Mutations in a minibinder against VirK

The target is the VirK protein from Legionellaceae.

Target sequence: MNKQIIRNTLLTALITYSTLGFTELHRASVSKEEVNGTFVKPLPAPHQDVENTLTIQALGGGKLKISLNLTYPYEANGELLANTGELSGIANIKGDTAIYSSAEYGPCTITITFIKPGKLTINQEGADFDCGFGHNVYANGTYFKKQK

Starting binder sequence: RGNLPGFRLSEKQIELLEKLDIDDFKEFALSRMEKDSKAYKFLEELFDEIDEEDPFDKISEIRKKIRKNKELRGDLTQEFQEAIVAYLKEISQ

Co-folded model of the target and the binder:
């Protein structure tokens, strides 16, 4: 074996290690200042003046008090109506991800991922009614922090 | 007072709901449904079982129990919501 084979093997291993490390890492933690506050997602047109909201208060010890307020507007019998969803509880945060679970109406998991300061996503596992929401009400989407 | 579980009413609609005659509303809501259906029997039982004197609280509890019934909740939630709105409109005149 000559020196060129050994050098190429070392370079390949270093590049592979760096690439895997970069693509596999999540944020190690999220500050109290980043998580605290109200995050909003406007509804799709034509109802973009209405917002789904998530309010978060860090409690310490890896626990967040969360409150969701959700809306699904629709028309029936010539009137504008709205189904709604409300949820309050404790989510557990590890790294950049907070998870809330409930079984009150059916299996419901709300996963909050803090993408960067002022931006998070919500993924809902569970049907609308299983999460205790009104018909066609879902928490899913990208939410942005509302300024004070 | 807050709104109903999963369904938003206007302030005027809530005021009417708080003062409605529950026995009259029960008859109205059931009359819109097929009498021999599972949904009819389930809703009739909820009106009879739930021991709330305040009309708003009674209707709120009925809605909560409907939402827990996996078989009926989709169609019955919508049907019951439409019955509420139609009844409040009728008694507002």
């Amino acid at each position: 074996m000559n020196k060129q084979i050994i050098r190429n093997t070392l370079l390949t291993a270093l590049i592979t290690y760096s690439t895997l490390g970069f693509t596999e890492l999540h944020r190690a933690s999220v500050s109290k200042e980043e998580v605290n506050g109200t995050f909003v997602k406007p509804l799709p047109a034509p109802h973009q003046d209405v917002e789904n909201t998530l309010t978060i208060q860090a409690l310490g010890g890896g626990k967040l008090k969360i409150s969701l307020n959700l809306t699904y507007p629709y028309e029936a019998n010539g009137e504008l109506l709205a189904n709604t969803g409300e949820l309050s509880g404790i989510a557990n945060i590890k790294g950049d991800t907070a998870i809330y679970s409930s079984a009150e109406y059916g299996p419901c998991t709300i996963t909050i991922t803090f993408i960067k300061p002022g931006k998070l996503t919500i993924n809902q596992e569970g049907a609308d009614f299983d999460c205790g929401f009104g018909h066609n009400v879902y928490a899913n989407g990208t939410y942005f922090k509302k300024q004070k | 007072r807050g709104n109903l579980p999963g369904f938003r009413l206007s302030e005027k609609q809530i005021e009417l709901l708080e003062k409605l005659d529950i026995d009259d509303f029960k008859e109205f809501a059931l009359s819109r449904m097929e009498k021999d259906s599972k949904a009819y029997k389930f809703l009739e039982e909820l009106f009879d079982e739930i021991d709330e004197e305040d009309p708003f609280d009674k209707i709120s509890e009925i809605r909560k129990k409907i939402r827990k019934n996996k078989e009926l909740r989709g169609d019955l939630t919508q049907e019951f919501q439409e019955a509420i709105v139609a009844y409040l409109k009728e008694i507002s005149q």

Nothing here is measured in a lab: the structures are predicted, and each effect is judged by how a model rates the interface.

Q: How does the binder mutant F7L+K70Q compare with the starting sequence?

A: It underperforms in silico and is set aside. Both positions lie in binder loops. F7 rests against target Y74 and L81 and hydrogen-bonds through its backbone to T84, while binder K70 only grazes target D130. The mutant cannot be placed reliably on the target. Leucine may cover that hydrophobic patch less well than a ring, but the two effects cannot be separated.

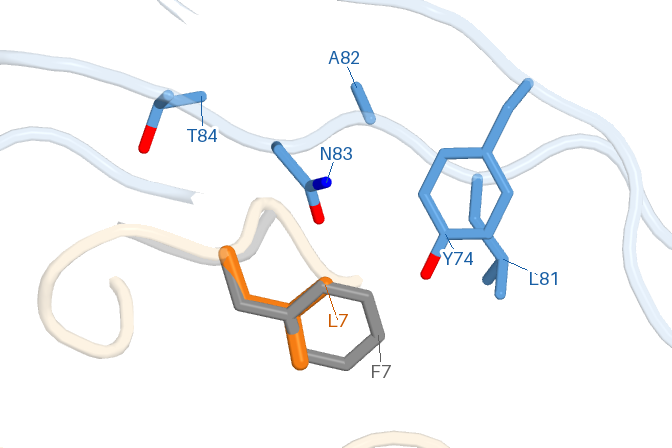
F7L beside target Y74, L81 and T84, with the old side chain gray, the new one orange and target residues blue. The close-ups each come from a single predicted structure, whose polar contacts are dashed; the description keeps to bonds found in a majority of the models.

Q: What does R8L, in the same loop as F7, do to the starting binder?

A: It is predicted to improve binding, so this mutant becomes the parent sequence, the best so far and the base for further mutation. Leucine gives up arginine's hydrogen bond to target T71 and its packing against T84, but keeps both the packing and the backbone pairing with A82. Elsewhere, binder K89 gains a salt bridge to target E79, which may offset those losses.

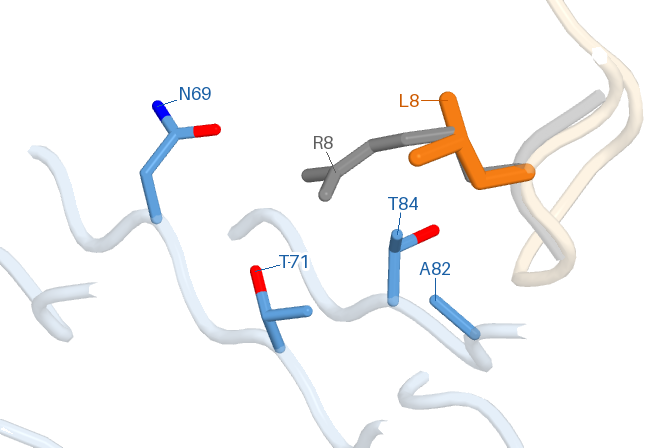
R8L with target N69, T71, A82 and T84.

Q: With L8 in place, what is the effect of F7S?

A: The mutant scores far below the parent sequence. F7 here lies against target A82 and makes a backbone hydrogen bond to T84; with serine, no dependable complex emerges. Serine has the same backbone groups, so the likelier cause is the loss of a large nonpolar side chain.

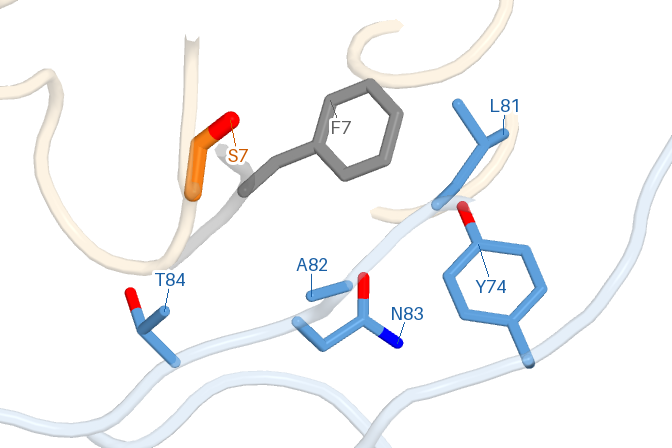
F7S among target Y74, L81, A82 and T84.

Q: How does L8R+R63K fare?

A: It outperforms the parent sequence in silico and replaces it. The restored R8 regains the hydrogen bond to target T71 and the packing against T84. Binder position 63, in helix 4, makes no lasting target contact as either arginine or lysine, though nearby R67 now leans on target Y105. This mutant differs from the start only by R63K, which points to a benefit from lysine that direct contacts do not explain.

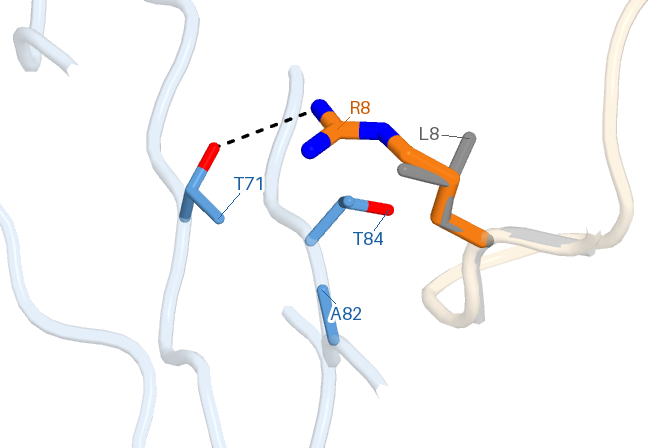
L8R with target T71, A82 and T84.

Q: What happens when R67L is added in helix 4?

A: The result is expected to be a much stronger binder and becomes the parent sequence. R67 lies against target Y105, F129 and G132 and hydrogen-bonds to the G132 backbone. Leucine lets go of G132 but keeps both aromatic partners, which plausibly suit a compact hydrophobic group better than a long charged one. Binder K68 also gains packing and a salt bridge with target E104, and binder N3 gains a hydrogen bond to target E86.

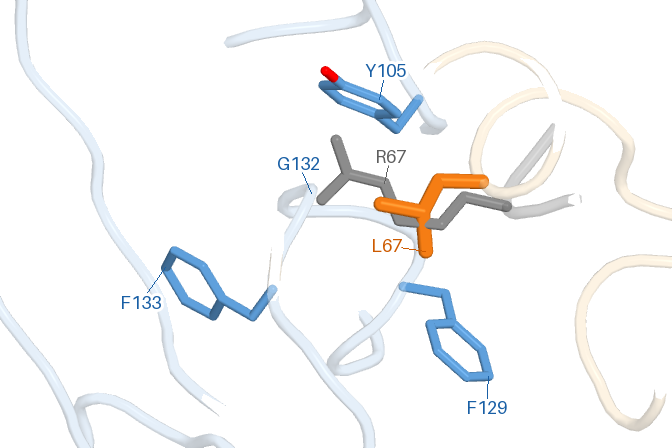
R67L next to target Y105, F129, G132 and F133.

Q: With K63 and L67 carried forward, what does R8Q do?

A: It is predicted to be harmless but brings no advantage, so R8 stays. Glutamine loses the hydrogen bond to target T71 and the packing against T84, while retaining the packing and backbone pairing with A82. As with leucine, the T71 bond appears dispensable.

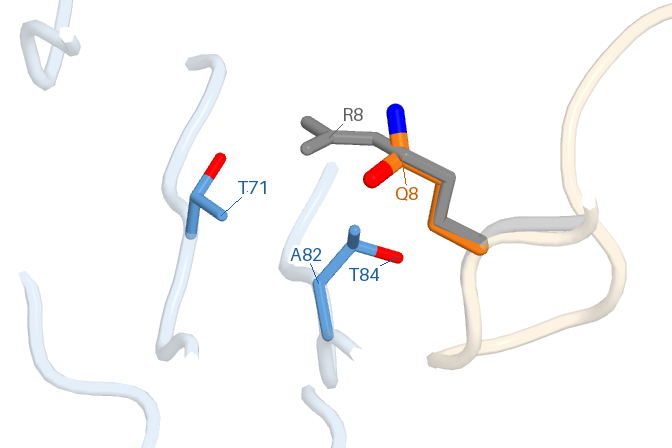
R8Q alongside target T71, A82 and T84.

Q: What about R8E at the same loop position?

A: This mutation is predicted to impair binding and is not kept. Glutamate preserves only the backbone pairing with target A82, and binder N3 loses its bond to target E86. Since neutral leucine and glutamine are tolerated, the trouble is probably the negative charge or the lost packing, more than the absence of arginine.

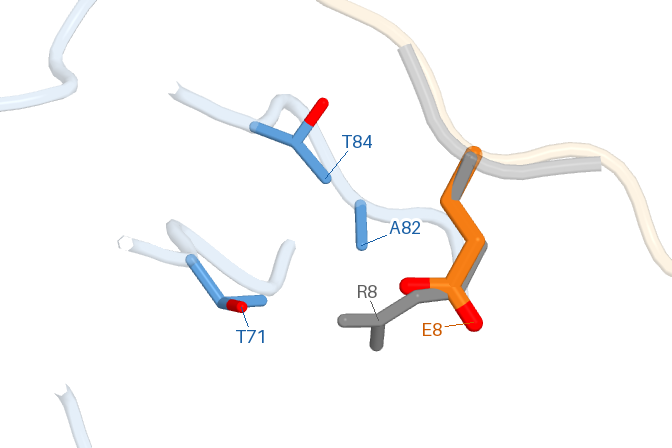
R8E alongside target T71, A82 and T84.

Q: How does the parent sequence respond to G74L in helix 5?

A: The mutant underperforms by a wide margin in silico. G74 just brushes target F129, and the leucine version has no trustworthy placement. Leucine usually favors a helix more than glycine does, so the likely problem is a lack of room where this helix approaches the target.

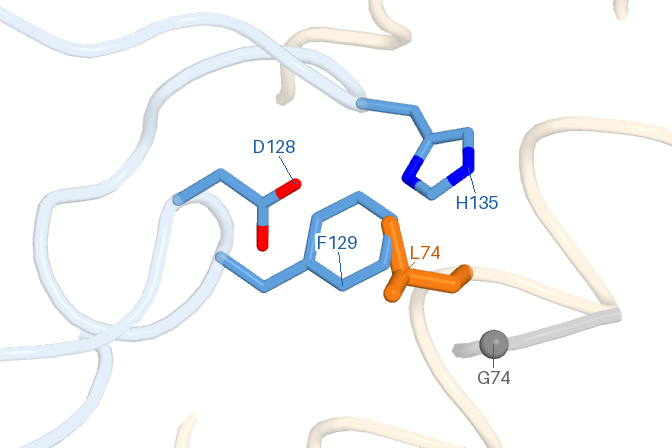
G74L overlaid on the parent's pose, with target D128, F129 and H135.

Q: One turn along that helix, what does T77I do?

A: It is predicted to be very harmful. T77 sits against target F129, and with isoleucine the binding arrangement becomes uncertain. Both side chains branch at the beta carbon, but isoleucine is larger and lacks the hydroxyl. Either difference could matter in a close fit, even beside a hydrophobic ring.

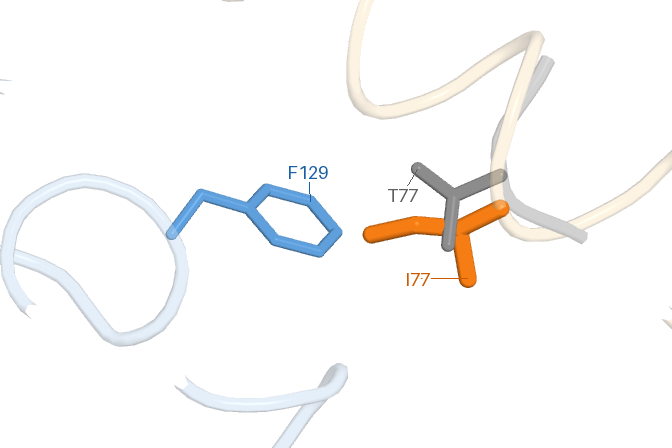
T77I overlaid on the parent's pose, with target F129.

Q: Back in the binder's early loop, how does F7Y compare?

A: It scores far below the parent sequence. F7 now touches target Y74, L81 and A82; tyrosine keeps only the A82 packing and the backbone bond to T84. The hydrogen bonds from binder N3 to target E86 and from binder Q81 to target N83 also go, although binder L67 picks up target G132. The added hydroxyl may be too bulky or too polar for the ring's original seat.

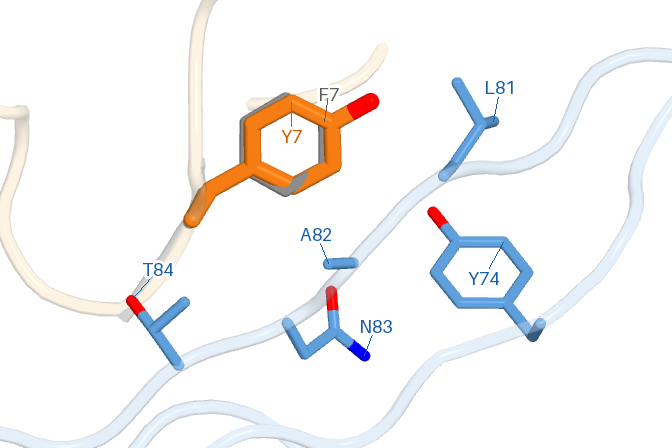
F7Y among target Y74, L81, A82, N83 and T84.

Q: What is the outcome of F7V+R73E?

A: This mutant is expected to be a much weaker binder, and its position on the target is unresolved. Valine has less reach than the F7 ring. In helix 5, R73 forms a salt bridge with target D130, lies against F129 and hydrogen-bonds to the Y105 backbone; glutamate would bring a like charge toward D130. Either mutation could be responsible.

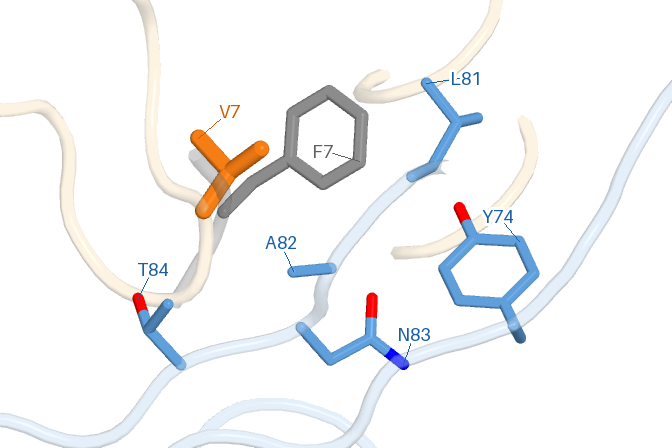
F7V among target Y74, L81, A82 and T84.

Q: What does R73M do by itself?

A: It is predicted to impair binding severely, leaving no reliable model of the complex. Methionine is long and flexible and could in principle cover target F129, but it cannot replace the salt bridge to D130 or donate a hydrogen bond to the Y105 backbone. Arginine's charged tip therefore seems important.

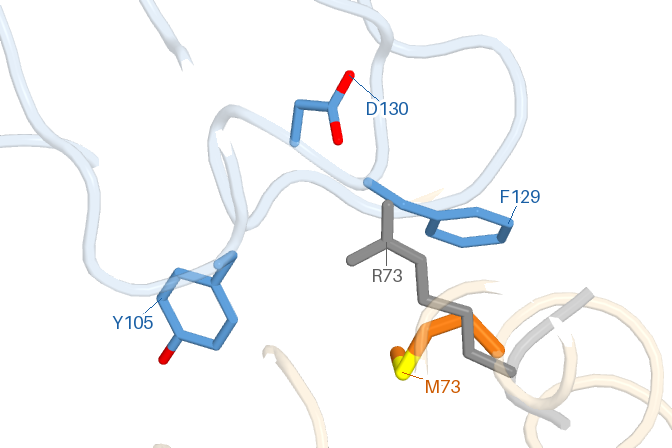
R73M overlaid on the parent's pose, with target Y105, F129 and D130.

Q: How does K70G, in the loop between helices 4 and 5, fare?

A: In silico it greatly underperforms the parent sequence, with no convincing docked arrangement. K70 only skims target Y105, G106 and P107, so its contacts do not explain so large an effect. Glycine may loosen the loop that links binder L67 and R73.

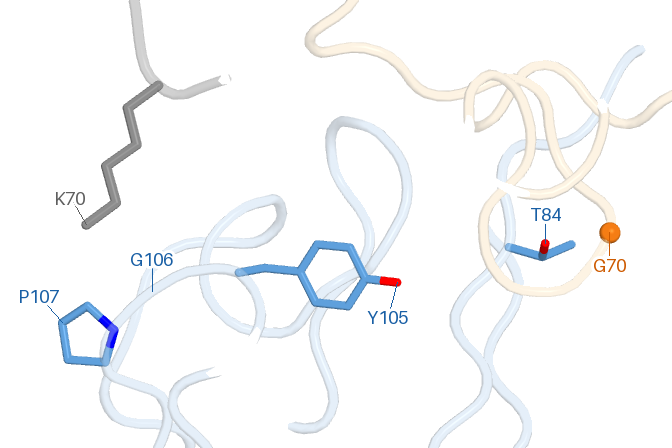
K70G overlaid on the parent's pose, with target Y105, G106 and P107.

Q: What follows from F7I+L67R?

A: The pair is predicted to be very harmful. I7 keeps the backbone bond to target T84 but loses the packing against Y74, L81 and A82. R67 retains target Y105 and trades F129 for contacts with G132. Binder V85 now meets target L81, while binder N3 loses target E86. Undoing R67L probably costs something, but the share due to each mutation is unknown.

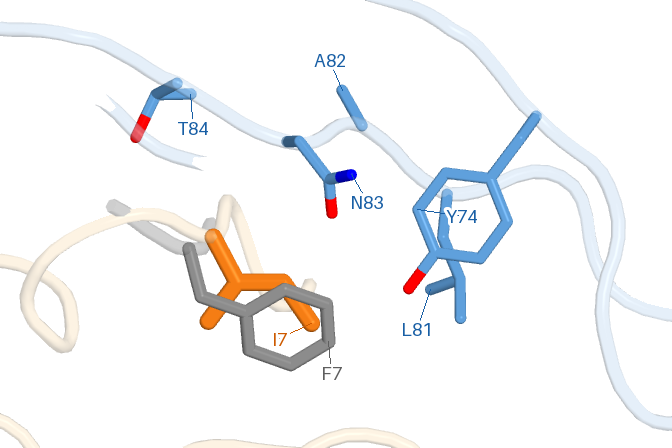
F7I among target Y74, L81, A82 and T84.

Q: Where does G6N+R73M stand?

A: It scores far below the parent sequence and cannot be positioned with confidence. Binder loop residue G6 pairs its backbone with that of target T84, and a side chain might disturb this. However, R73M alone already causes a large drop, so little can be concluded about G6N.

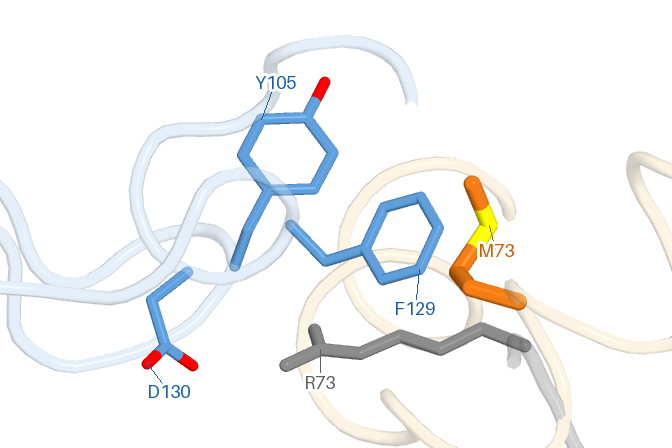
R73M in the double mutant, overlaid on the parent's pose, with target Y105, F129 and D130.

Q: What is the effect of R73P?

A: A much weaker binder is expected. Proline holds none of arginine's contacts with target Y105, F129 and D130, and it may also distort helix 5. Binder K70 takes up a salt bridge with target D130, apparently without compensating, and the bond from binder N3 to target E86 is lost.

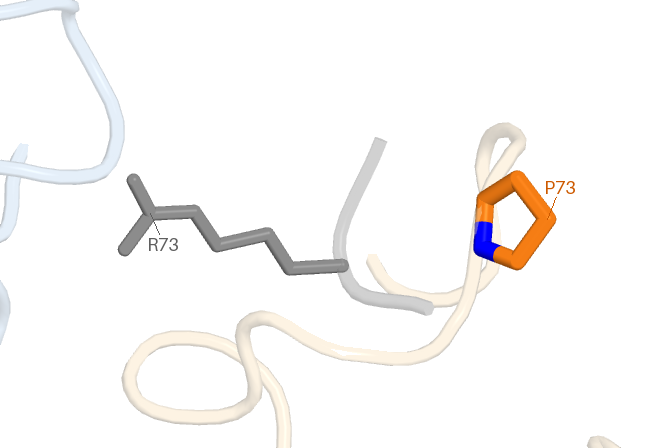
R73P, with the parent binder overlaid on the mutant's pose and no target residue near enough to draw.

The best design overall is R63K+R67L, which far outperforms the starting binder in silico and has a confidently predicted interface.

Final sequence: RGNLPGFRLSEKQIELLEKLDIDDFKEFALSRMEKDSKAYKFLEELFDEIDEEDPFDKISEIKKKILKNKELRGDLTQEFQEAIVAYLKEISQ

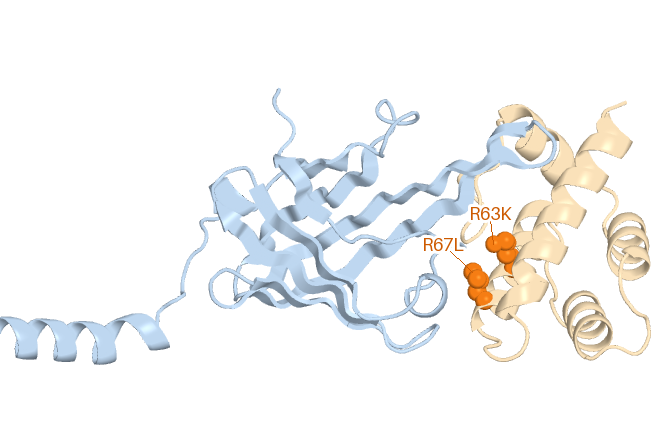
The final complex, with the target pale blue, the binder pale orange and the side chains changed by R63K+R67L as orange spheres.

The predictions favor a binder that holds two parts of VirK. Along the target strand containing A82 and T84, binder G6, F7 and R8 make backbone hydrogen bonds, supported by bonds from binder N3 to target E86 and binder Q81 to target N83. Position 7 does best with phenylalanine against target Y74, L81 and A82, and both serine and tyrosine are strongly disfavored. Position 8 accepts arginine, leucine or glutamine, but fares worse with glutamate.

Around target Y105 and F129, the predictions favor a hydrophobic leucine at binder position 67, arginine at 73 to pair with target D130, and small residues at 74 and 77. Binder K68 adds a salt bridge to target E104, and lysine is preferred at binder positions 63 and 70 despite little direct contact. The changes to avoid on this side are extra bulk at 74 or 77, glycine at 70, and loss of the arginine at 73.